User: The target is L-rhamnose mutarotase from Deinococcus.

Target sequence: MQRIASVIRLRPEHRDEYLRLHANPWPEVMATLRRVGVSNYSIFLHGDTLFSYLEFHGNSWEEAQAEIARDPKTREWWTHTDPCQEPVPGARPGEWWSTMTPVFLLE

Starting minibinder sequence: SKEEIKEAKKIAKKMYKYYQKIGDKENAERALYFYKNVAKSEIAFDTFERIWRNTPEKTKEKVLAMN

Computed backbone of the complex, before any changes:
Amino acid sequence: MQRIASVIRLRPEHRDEYLRLHANPWPEVMATLRRVGVSNYSIFLHGDTLFSYLEFHGNSWEEAQAEIARDPKTREWWTHTDPCQEPVPGARPGEWWSTMTPVFLLE
Amino acid sequence: SKEEIKEAKKIAKKMYKYYQKIGDKENAERALYFYKNVAKSEIAFDTFERIWRNTPEKTKEKVLAMN
Repeated sequence: MQRIASVIRLRPEHRDEYLRLHANPWPEVMATLRRVGVSNYSIFLHGDTLFSYLEFHGNSWEEAQAEIARDPKTREWWTHTDPCQEPVPGARPGEWWSTMTPVFLLE
Repeated sequence: SKEEIKEAKKIAKKMYKYYQKIGDKENAERALYFYKNVAKSEIAFDTFERIWRNTPEKTKEKVLAMN
């Protein structure tokens, strides 16, 4: 199992829309996440920064991400959430959400 | 598709030229990454589309005007 944490900026002018979208998430998007092996997916907001945390139970996170991106409902969902977001400064060139480095674990 | 990938590479090259022109090193580096990787990586292609779709219209116009 892998623990994956990420950050992205929330555009302040779209804060209410982002929160509204996540108060009414789309069941098919959640079903895709469960199907590829994602659990305990949590998104936190502090200031203008969104933090996400998830646990991945599959064999390849790269393949899971590709499968998520192929889901038509997920792609439609992203057309609503992406305008609310902006990559953080210093994000890796190929990332929308910037992956964080794990620094400590207590099991 | 092959046509979408070819178009993505063309736009990424124009993004690179534009961001170099205005001195935006971070976005130039990102554009170069996409130019090199959108044909090789499904994730790179999808990330490119998300960034381009959400690029401000005024910026898109300037990028597309690059030779």

Expert: Every structure here, and every call on whether a change strengthens, weakens or preserves binding, comes from computation rather than measurement.

User: The first round puts isoleucine in place of the binder's Thr55, a loop residue with no steady target contact. What is the predicted verdict?

Expert: Neutral, so the starting design stays as the parent sequence. Ile55 makes no lasting contact either, which may explain the tie, although the binder's Thr47 loses touch with target Glu95.

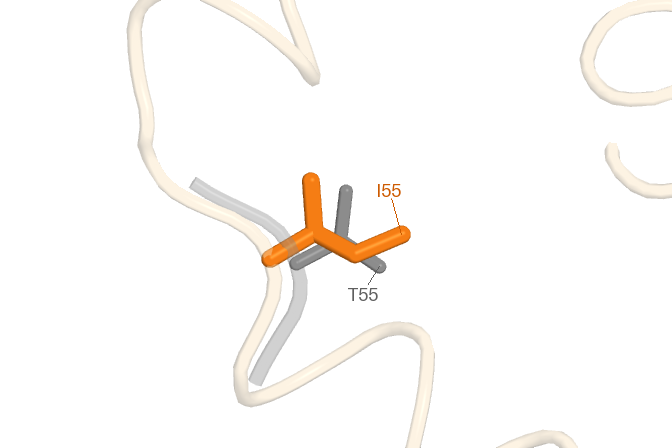
Isoleucine in place of binder Thr55, with no target residue near enough to draw; close-ups show old side chains gray, new ones orange and target residues blue. Dashes in these pictures mark polar contacts in a single prediction; the description keeps to bonds found in a majority of the models.

User: Next come lysine in place of the binder's Arg30, which touches target Pro93 and hydrogen-bonds to its backbone, and phenylalanine in place of Ile51, which rests against target Trp96. Can this variant out-bind the parent sequence in the predictions?

Expert: Yes, it can, and both substitutions carry forward. Lys30 stays against Pro93 without the hydrogen bond, Phe51 only grazes Trp96, and the binder's Arg53 now reaches target Thr79. These contacts don't readily explain the gain, and neither substitution can be credited alone.

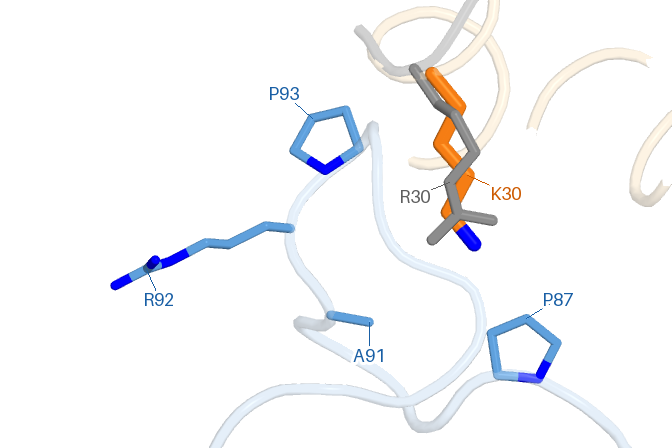
Lysine in place of binder Arg30, with target Pro87, Ala91, Arg92 and Pro93.

User: The binder's Glu26 hydrogen-bonds to the backbone of target Gly90, and its Glu42 forms a salt bridge with target Arg70. Is tryptophan in place of Glu26, with glutamine in place of Glu42, predicted to be favourable or unfavourable?

Expert: Strongly unfavourable, so the parent sequence stands. The variant cannot be placed reliably on the target. Glutamine lacks the charge that pairs with Arg70, and tryptophan may crowd the Gly90 loop, so either could be responsible.

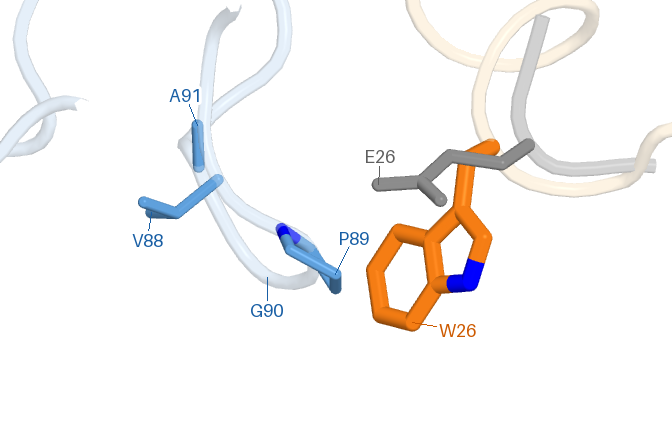
Tryptophan in place of binder Glu26, with target Val88, Pro89, Gly90 and Ala91.

User: With phenylalanine in place of that same Glu26 and histidine in place of Glu42, is the binder expected to retain less affinity?

Expert: Yes, far less, and both are dropped. Phe26 leans on target Pro89 without the Gly90 hydrogen bond, while His42 finds no steady partner. Losing the Arg70 salt bridge is a plausible cause, though the ring at 26 may contribute.

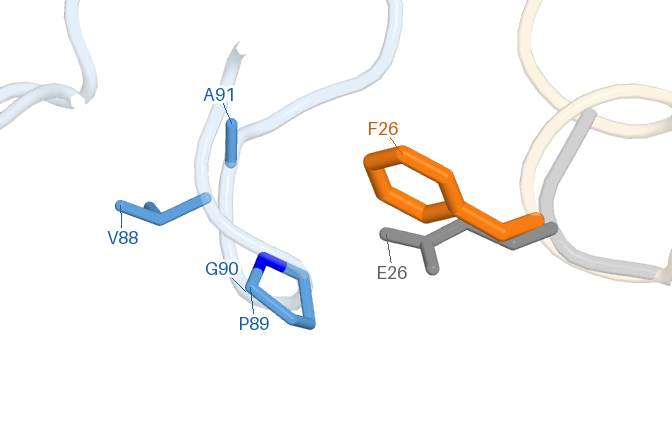
Phenylalanine in place of binder Glu26, with target Val88, Pro89, Gly90 and Ala91.

User: The binder's Asp46, in its third helix, touches target Ala69. What is the computed verdict on leucine in place of Asp46?

Expert: Beneficial, and Leu46 joins the parent sequence. It covers both Ala66 and Ala69 of the target, whose methyl groups probably suit a hydrocarbon better than a carboxylate. The helix's other contacts shift too. Binder Arg50 lies closer against target Asp82, Asn54 hydrogen-bonds to that aspartate, and Phe51 reaches target Glu95. Meanwhile binder Ile43 leaves target Glu62, and Thr47 loses its hydrogen bond to target Gly94.

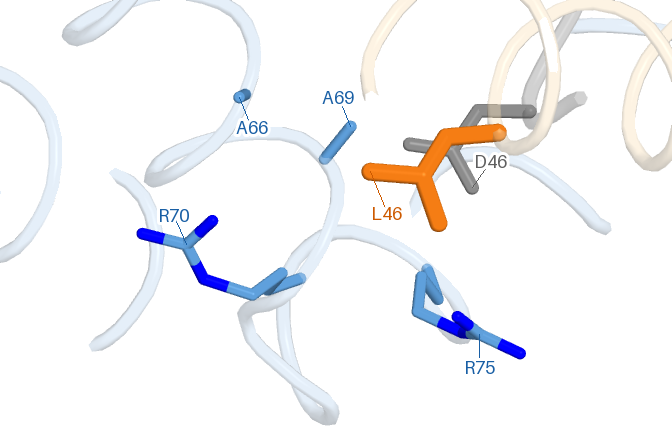
Leucine in place of binder Asp46, with target Ala66, Ala69, Arg70 and Arg75.

User: Can valine in place of the binder's Glu26, the hydrogen-bond partner of target Gly90, out-bind the parent sequence?

Expert: No, it is predicted to tie, so Glu26 stays. Valine makes no steady contact, suggesting that the hydrogen bond is dispensable. The earlier paired losses therefore more likely came from bulky rings at 26 or from replacing Glu42.

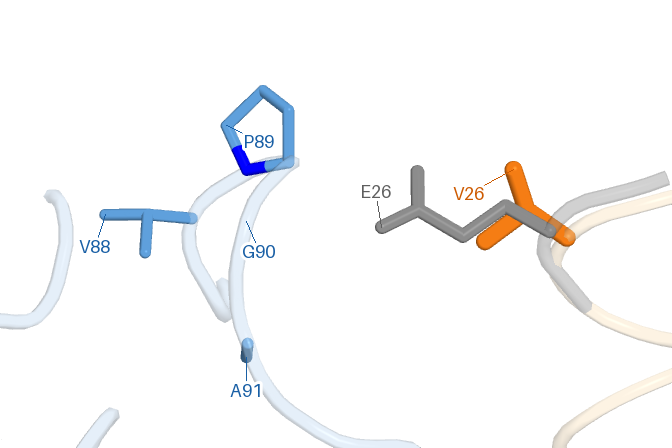
Valine in place of binder Glu26, with target Val88, Pro89, Gly90 and Ala91.

User: Now take phenylalanine in place of the binder's Leu46, which covers target Ala66 and Ala69, and tyrosine in place of Arg50, which lies against target Trp78, Asp82 and Trp96 and salt-bridges to the aspartate. Is that favourable or unfavourable?

Expert: Heavily unfavourable in the prediction, and neither is kept. No dependable bound arrangement emerges. Tyrosine cannot supply the positive charge for Asp82, and phenylalanine may be too large for the alanine patch, but their effects cannot be separated.

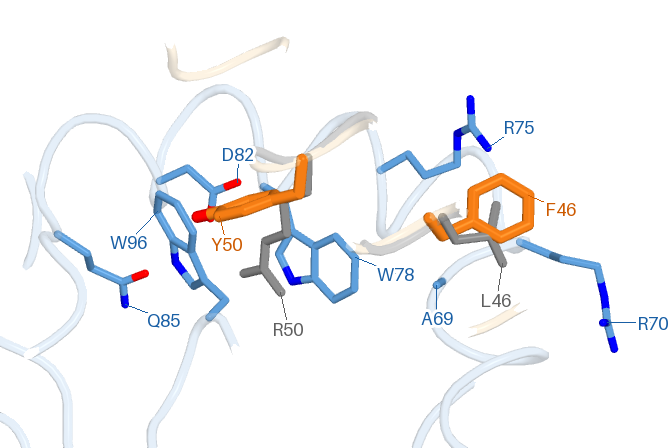
Tyrosine in place of binder Arg50 and phenylalanine in place of Leu46, laid onto the parent sequence's pose, with target Ala69, Arg70, Arg75, Trp78, Asp82, Gln85 and Trp96.

User: The binder's Phe34, in its second helix, sits against target Gly94. Does valine in place of Phe34 retain less predicted affinity?

Expert: Yes, much less, so Phe34 stays. The modelled position of the binder becomes uncertain. Glycine leaves backbone exposed for a flat ring to cover, and valine is probably too short to do so. Its branching also suits a helix less well.

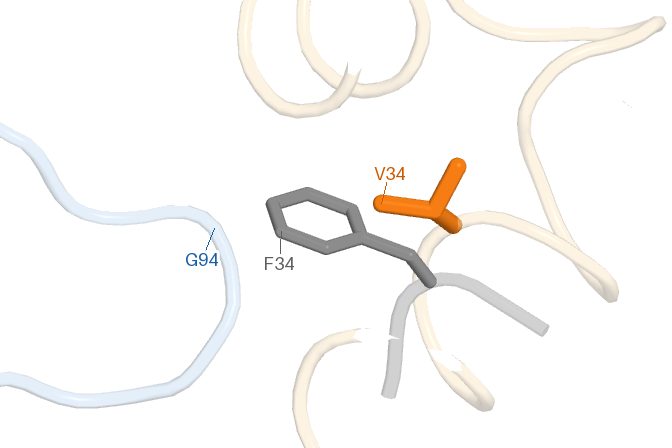
Valine in place of binder Phe34, with target Gly94.

User: What is the predicted verdict on lysine in place of the binder's Glu26, bonded to target Gly90, plus leucine in place of Tyr33, which lies over target Pro93 and Gly94?

Expert: Severely detrimental, leaving the parent sequence unchanged. Lys26 touches target Pro89 and hydrogen-bonds to its backbone, while Leu33 keeps Pro93 but loses Gly94. Since position 26 tolerates valine, the missing ring at 33 is the likelier cause, though it is not isolated.

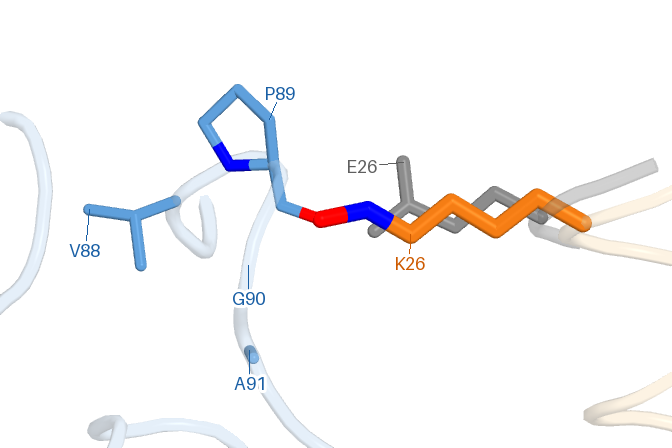
Lysine in place of binder Glu26, with target Val88, Pro89, Gly90 and Ala91.

User: The binder's Lys36 has no lasting target contact. Can glutamate in place of Lys36 out-bind the parent sequence?

Expert: No, the two come out about level in the prediction, and Lys36 remains. Glu36 also has no steady partner, so the charge here probably matters little.

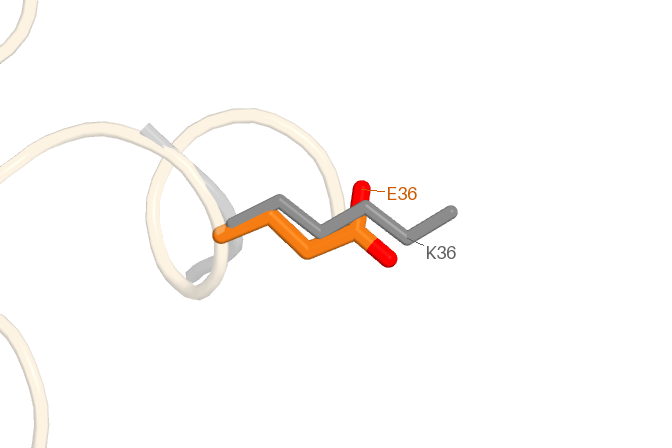
Glutamate in place of binder Lys36, with no target residue near enough to draw.

User: The binder's Phe51 now nestles against target Pro87, Glu95 and Trp96. State whether tryptophan in place of Phe51 is computed to be favourable or unfavourable.

Expert: Very unfavourable, so Phe51 is retained. Trp51 holds none of those contacts steadily, and the binder's Glu29 loses touch with target Pro93. The site seems to have room for a single ring but not the larger indole.

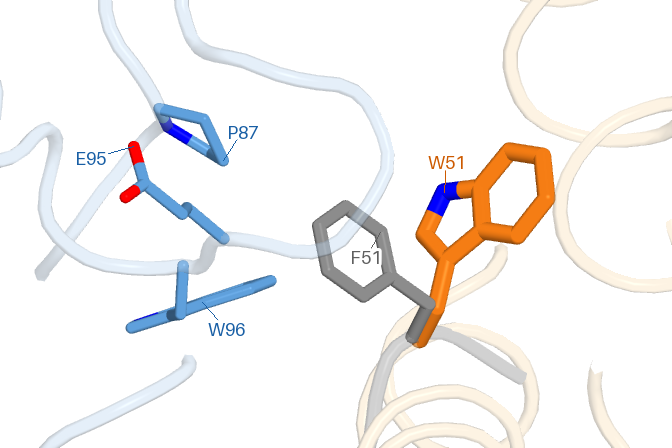
Tryptophan in place of binder Phe51, with target Pro87, Glu95 and Trp96.

User: The binder's Asn54 touches target Asp82 and Trp96 and hydrogen-bonds to the aspartate. Does phenylalanine in place of Asn54, with tryptophan in place of the Gly90-bonded Glu26, retain less affinity?

Expert: Yes, the expected affinity falls sharply, and both are discarded. The modelling settles on no trustworthy complex. Phenylalanine cannot hydrogen-bond to Asp82, but Trp26 also appeared in an earlier large loss, so the blame is uncertain.

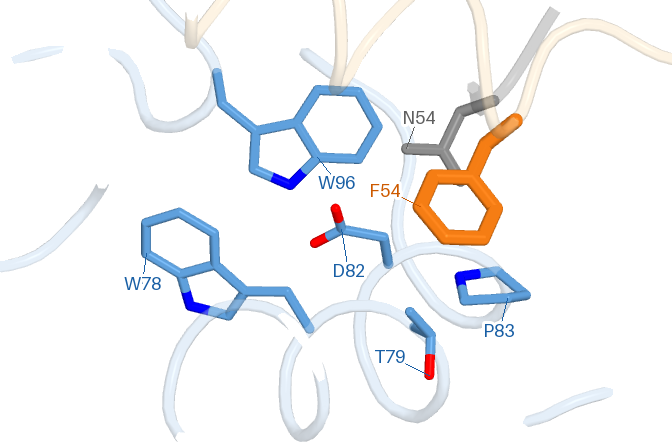
Phenylalanine in place of binder Asn54, with target Trp78, Thr79, Asp82, Pro83 and Trp96.

User: What is the verdict on tryptophan in place of the binder's Tyr33, over target Pro93 and Gly94, together with arginine in place of Asn54, beside target Asp82 and Trp96?

Expert: Detrimental by a wide predicted margin, so neither carries forward. Trp33 keeps tyrosine's partners. Arg54 still touches Trp96 but leaves Asp82, forming a salt bridge with target Glu86 and a hydrogen bond to the backbone of target Gln85. It also presses against the target's Arg11. That meeting of like charges may outweigh the new bonds, although the bulk of Trp33 could also hurt.

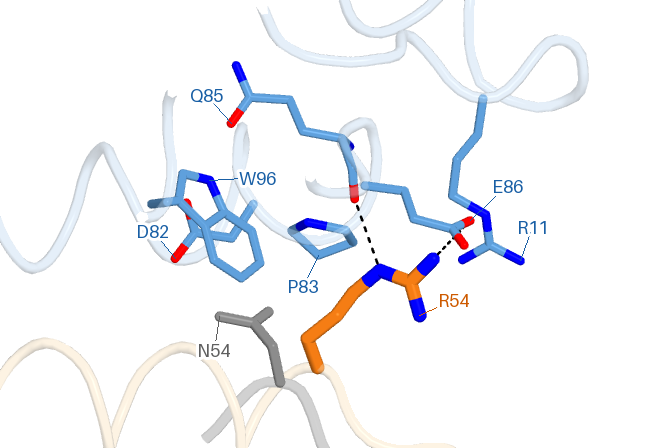
Arginine in place of binder Asn54, with target Arg11, Asp82, Pro83, Gln85, Glu86 and Trp96.

User: The binder's Glu4, in its first helix, makes no steady target contact. Can leucine in place of Glu4 out-bind the parent sequence?

Expert: Yes, it is predicted to, and Leu4 is carried forward. It has no steady contact either, so the interface offers no explanation. An effect on the binder's own fold is possible.

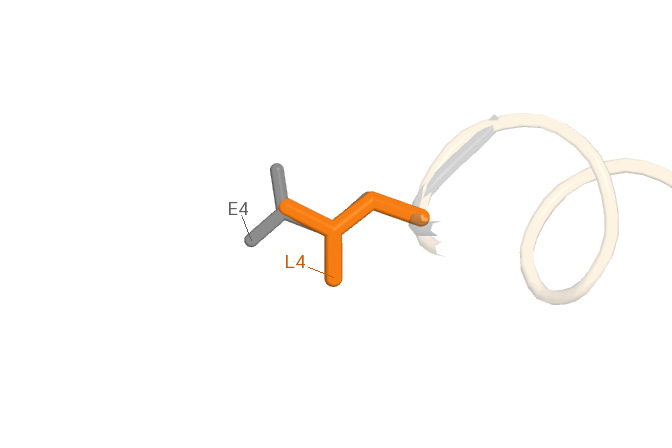
Leucine in place of binder Glu4, with no target residue near enough to draw.

User: Consider arginine in place of the binder's Lys30, which touches target Pro93, and leucine in place of Ile43, which touches target Gln65. Is the prediction favourable or unfavourable?

Expert: Favourable, and both enter the parent sequence, returning position 30 to its starting residue. Arg30 simply keeps the Pro93 contact. Leu43 spreads across target Glu62, Gln65 and Ala66, and the binder's Ser41 gains a hydrogen bond to Glu62. Leucine's shape may fit this target helix better, though the pairing leaves that unproven.

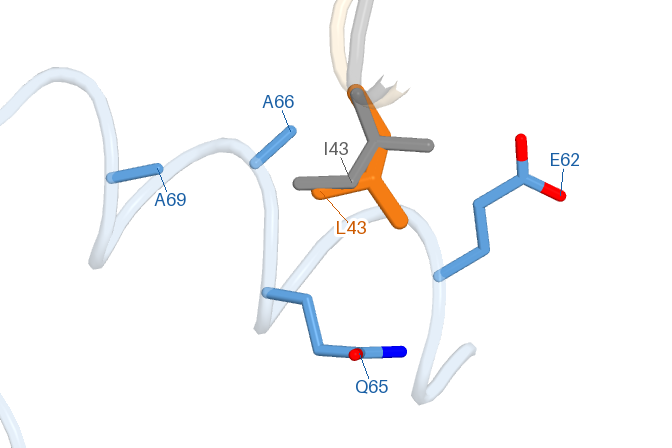
Leucine in place of binder Ile43, with target Glu62, Gln65, Ala66 and Ala69.

User: The binder's Glu26 now touches target Pro89 as well as bonding to Gly90, while its Glu57 has no steady contact. With arginine in place of Glu26 and lysine in place of Glu57, is less affinity retained?

Expert: No, predicted affinity is about the same, and the parent sequence stands. Arg26 keeps Pro89 and hydrogen-bonds to the backbone of target Val88 instead, while Lys57 finds no lasting partner. Backbone offers both donors and acceptors, which may be why this loop accommodates either charge.

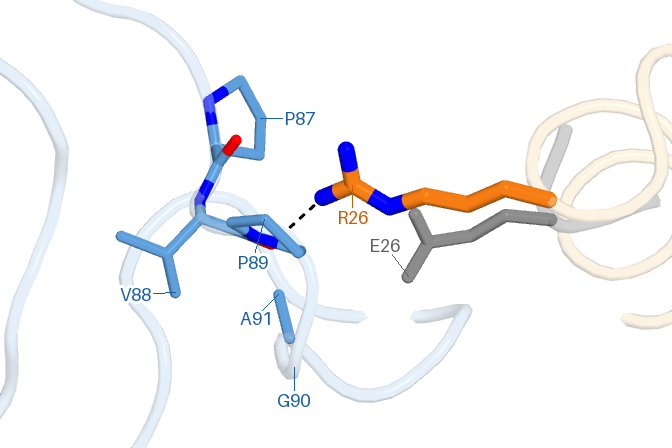
Arginine in place of binder Glu26, with target Pro87, Val88, Pro89, Gly90 and Ala91.

User: What is the computed verdict on phenylalanine in place of both the binder's Tyr33, over target Pro93 and Gly94, and its Arg50, which touches target Trp78 and Trp96 and salt-bridges to Asp82?

Expert: Strongly detrimental, and neither is kept. Both rings keep the old neighbours, but the salt bridge disappears. Binder Leu46 gains target Trp78, and Thr47 regains its bond to Gly94. However, binder Glu26 and Ser41 lose their hydrogen bonds, and Leu43 leaves target Ala66. The missing charge beside Asp82 is the likeliest cause, though the tyrosine hydroxyl may matter too.

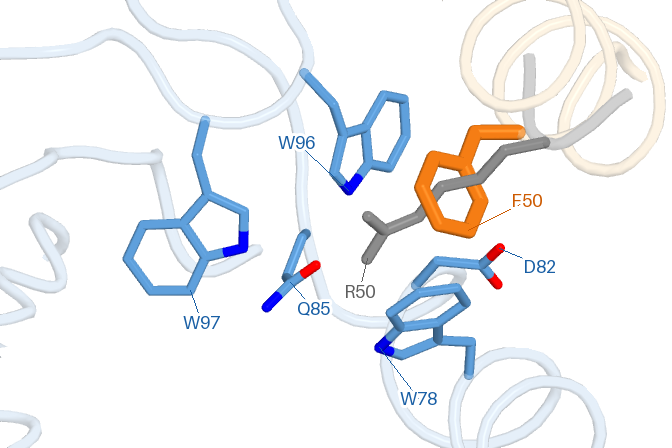
Phenylalanine in place of binder Arg50, with target Trp78, Asp82, Gln85, Trp96 and Trp97.

User: Can methionine in place of the binder's Arg50, with those same tryptophan and Asp82 contacts at stake, out-bind the parent sequence?

Expert: No, it falls far short in the prediction, so Arg50 stays. Met50 touches both target tryptophans but loses Asp82. Binder Glu42 moves against target Arg70, and Ser41 loses its bond to target Glu62. This lone substitution suggests that nonpolar contact cannot replace arginine's charge, consistent with the tyrosine and phenylalanine variants.

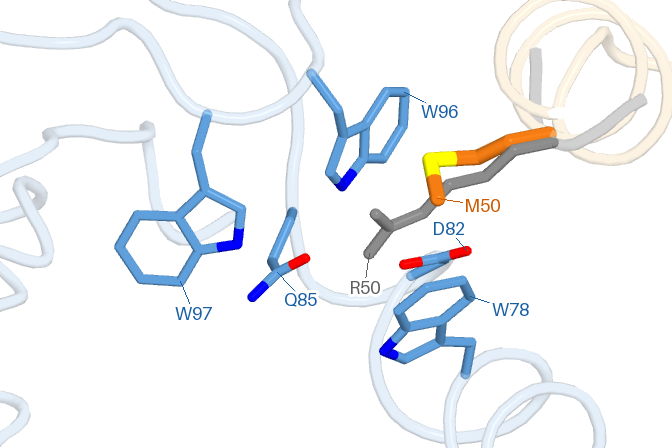
Methionine in place of binder Arg50, with target Trp78, Asp82, Gln85, Trp96 and Trp97.

User: Which design is best overall?

Expert: The parent sequence from round fifteen, which differs from the start by Leu4, Leu43, Leu46 and Phe51. It is predicted to bind far better, with a confidently modelled interface.

Final sequence: SKELIKEAKKIAKKMYKYYQKIGDKENAERALYFYKNVAKSELAFLTFERFWRNTPEKTKEKVLAMN

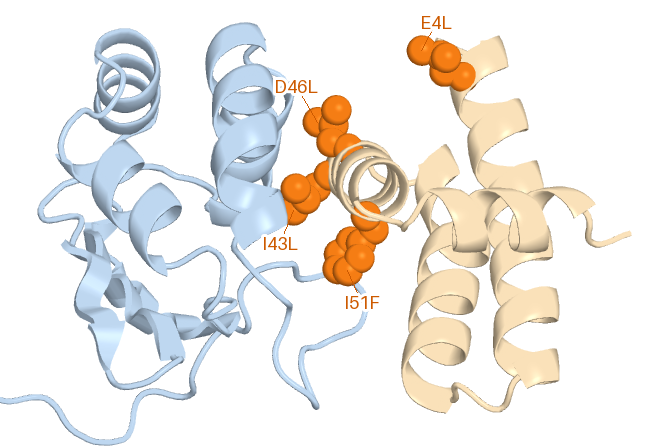
The final complex, with the target pale blue, the binder pale orange and side chains that differ from the start as orange spheres.

User: What does this target want from a binder?

Expert: The predictions favour a third helix that combines nonpolar fit with matched charges. Binder Arg50 lies against target Trp78 and Trp96 while pairing with Asp82, which also engages binder Arg53 and Asn54. Leucines at 43 and 46 cover the target helix from Glu62 to Arg70, and Phe51 fits against target Pro87, Glu95 and Trp96. Binder Glu42 and Glu49 pair with target Arg70 and Arg75, respectively. On the second helix, Tyr33 and Phe34 supply rings for the target's Pro93 and Gly94, while position 26 tolerates glutamate, valine or arginine.

The clearest things to avoid are an uncharged residue at 50, tryptophan at 51 and a small side chain such as valine at 34. Paired substitutions also argue, less firmly, against replacing Glu42 or Tyr33, putting rings at 26 or 46, or enlarging position 54, especially with a positive charge that reaches target Arg11.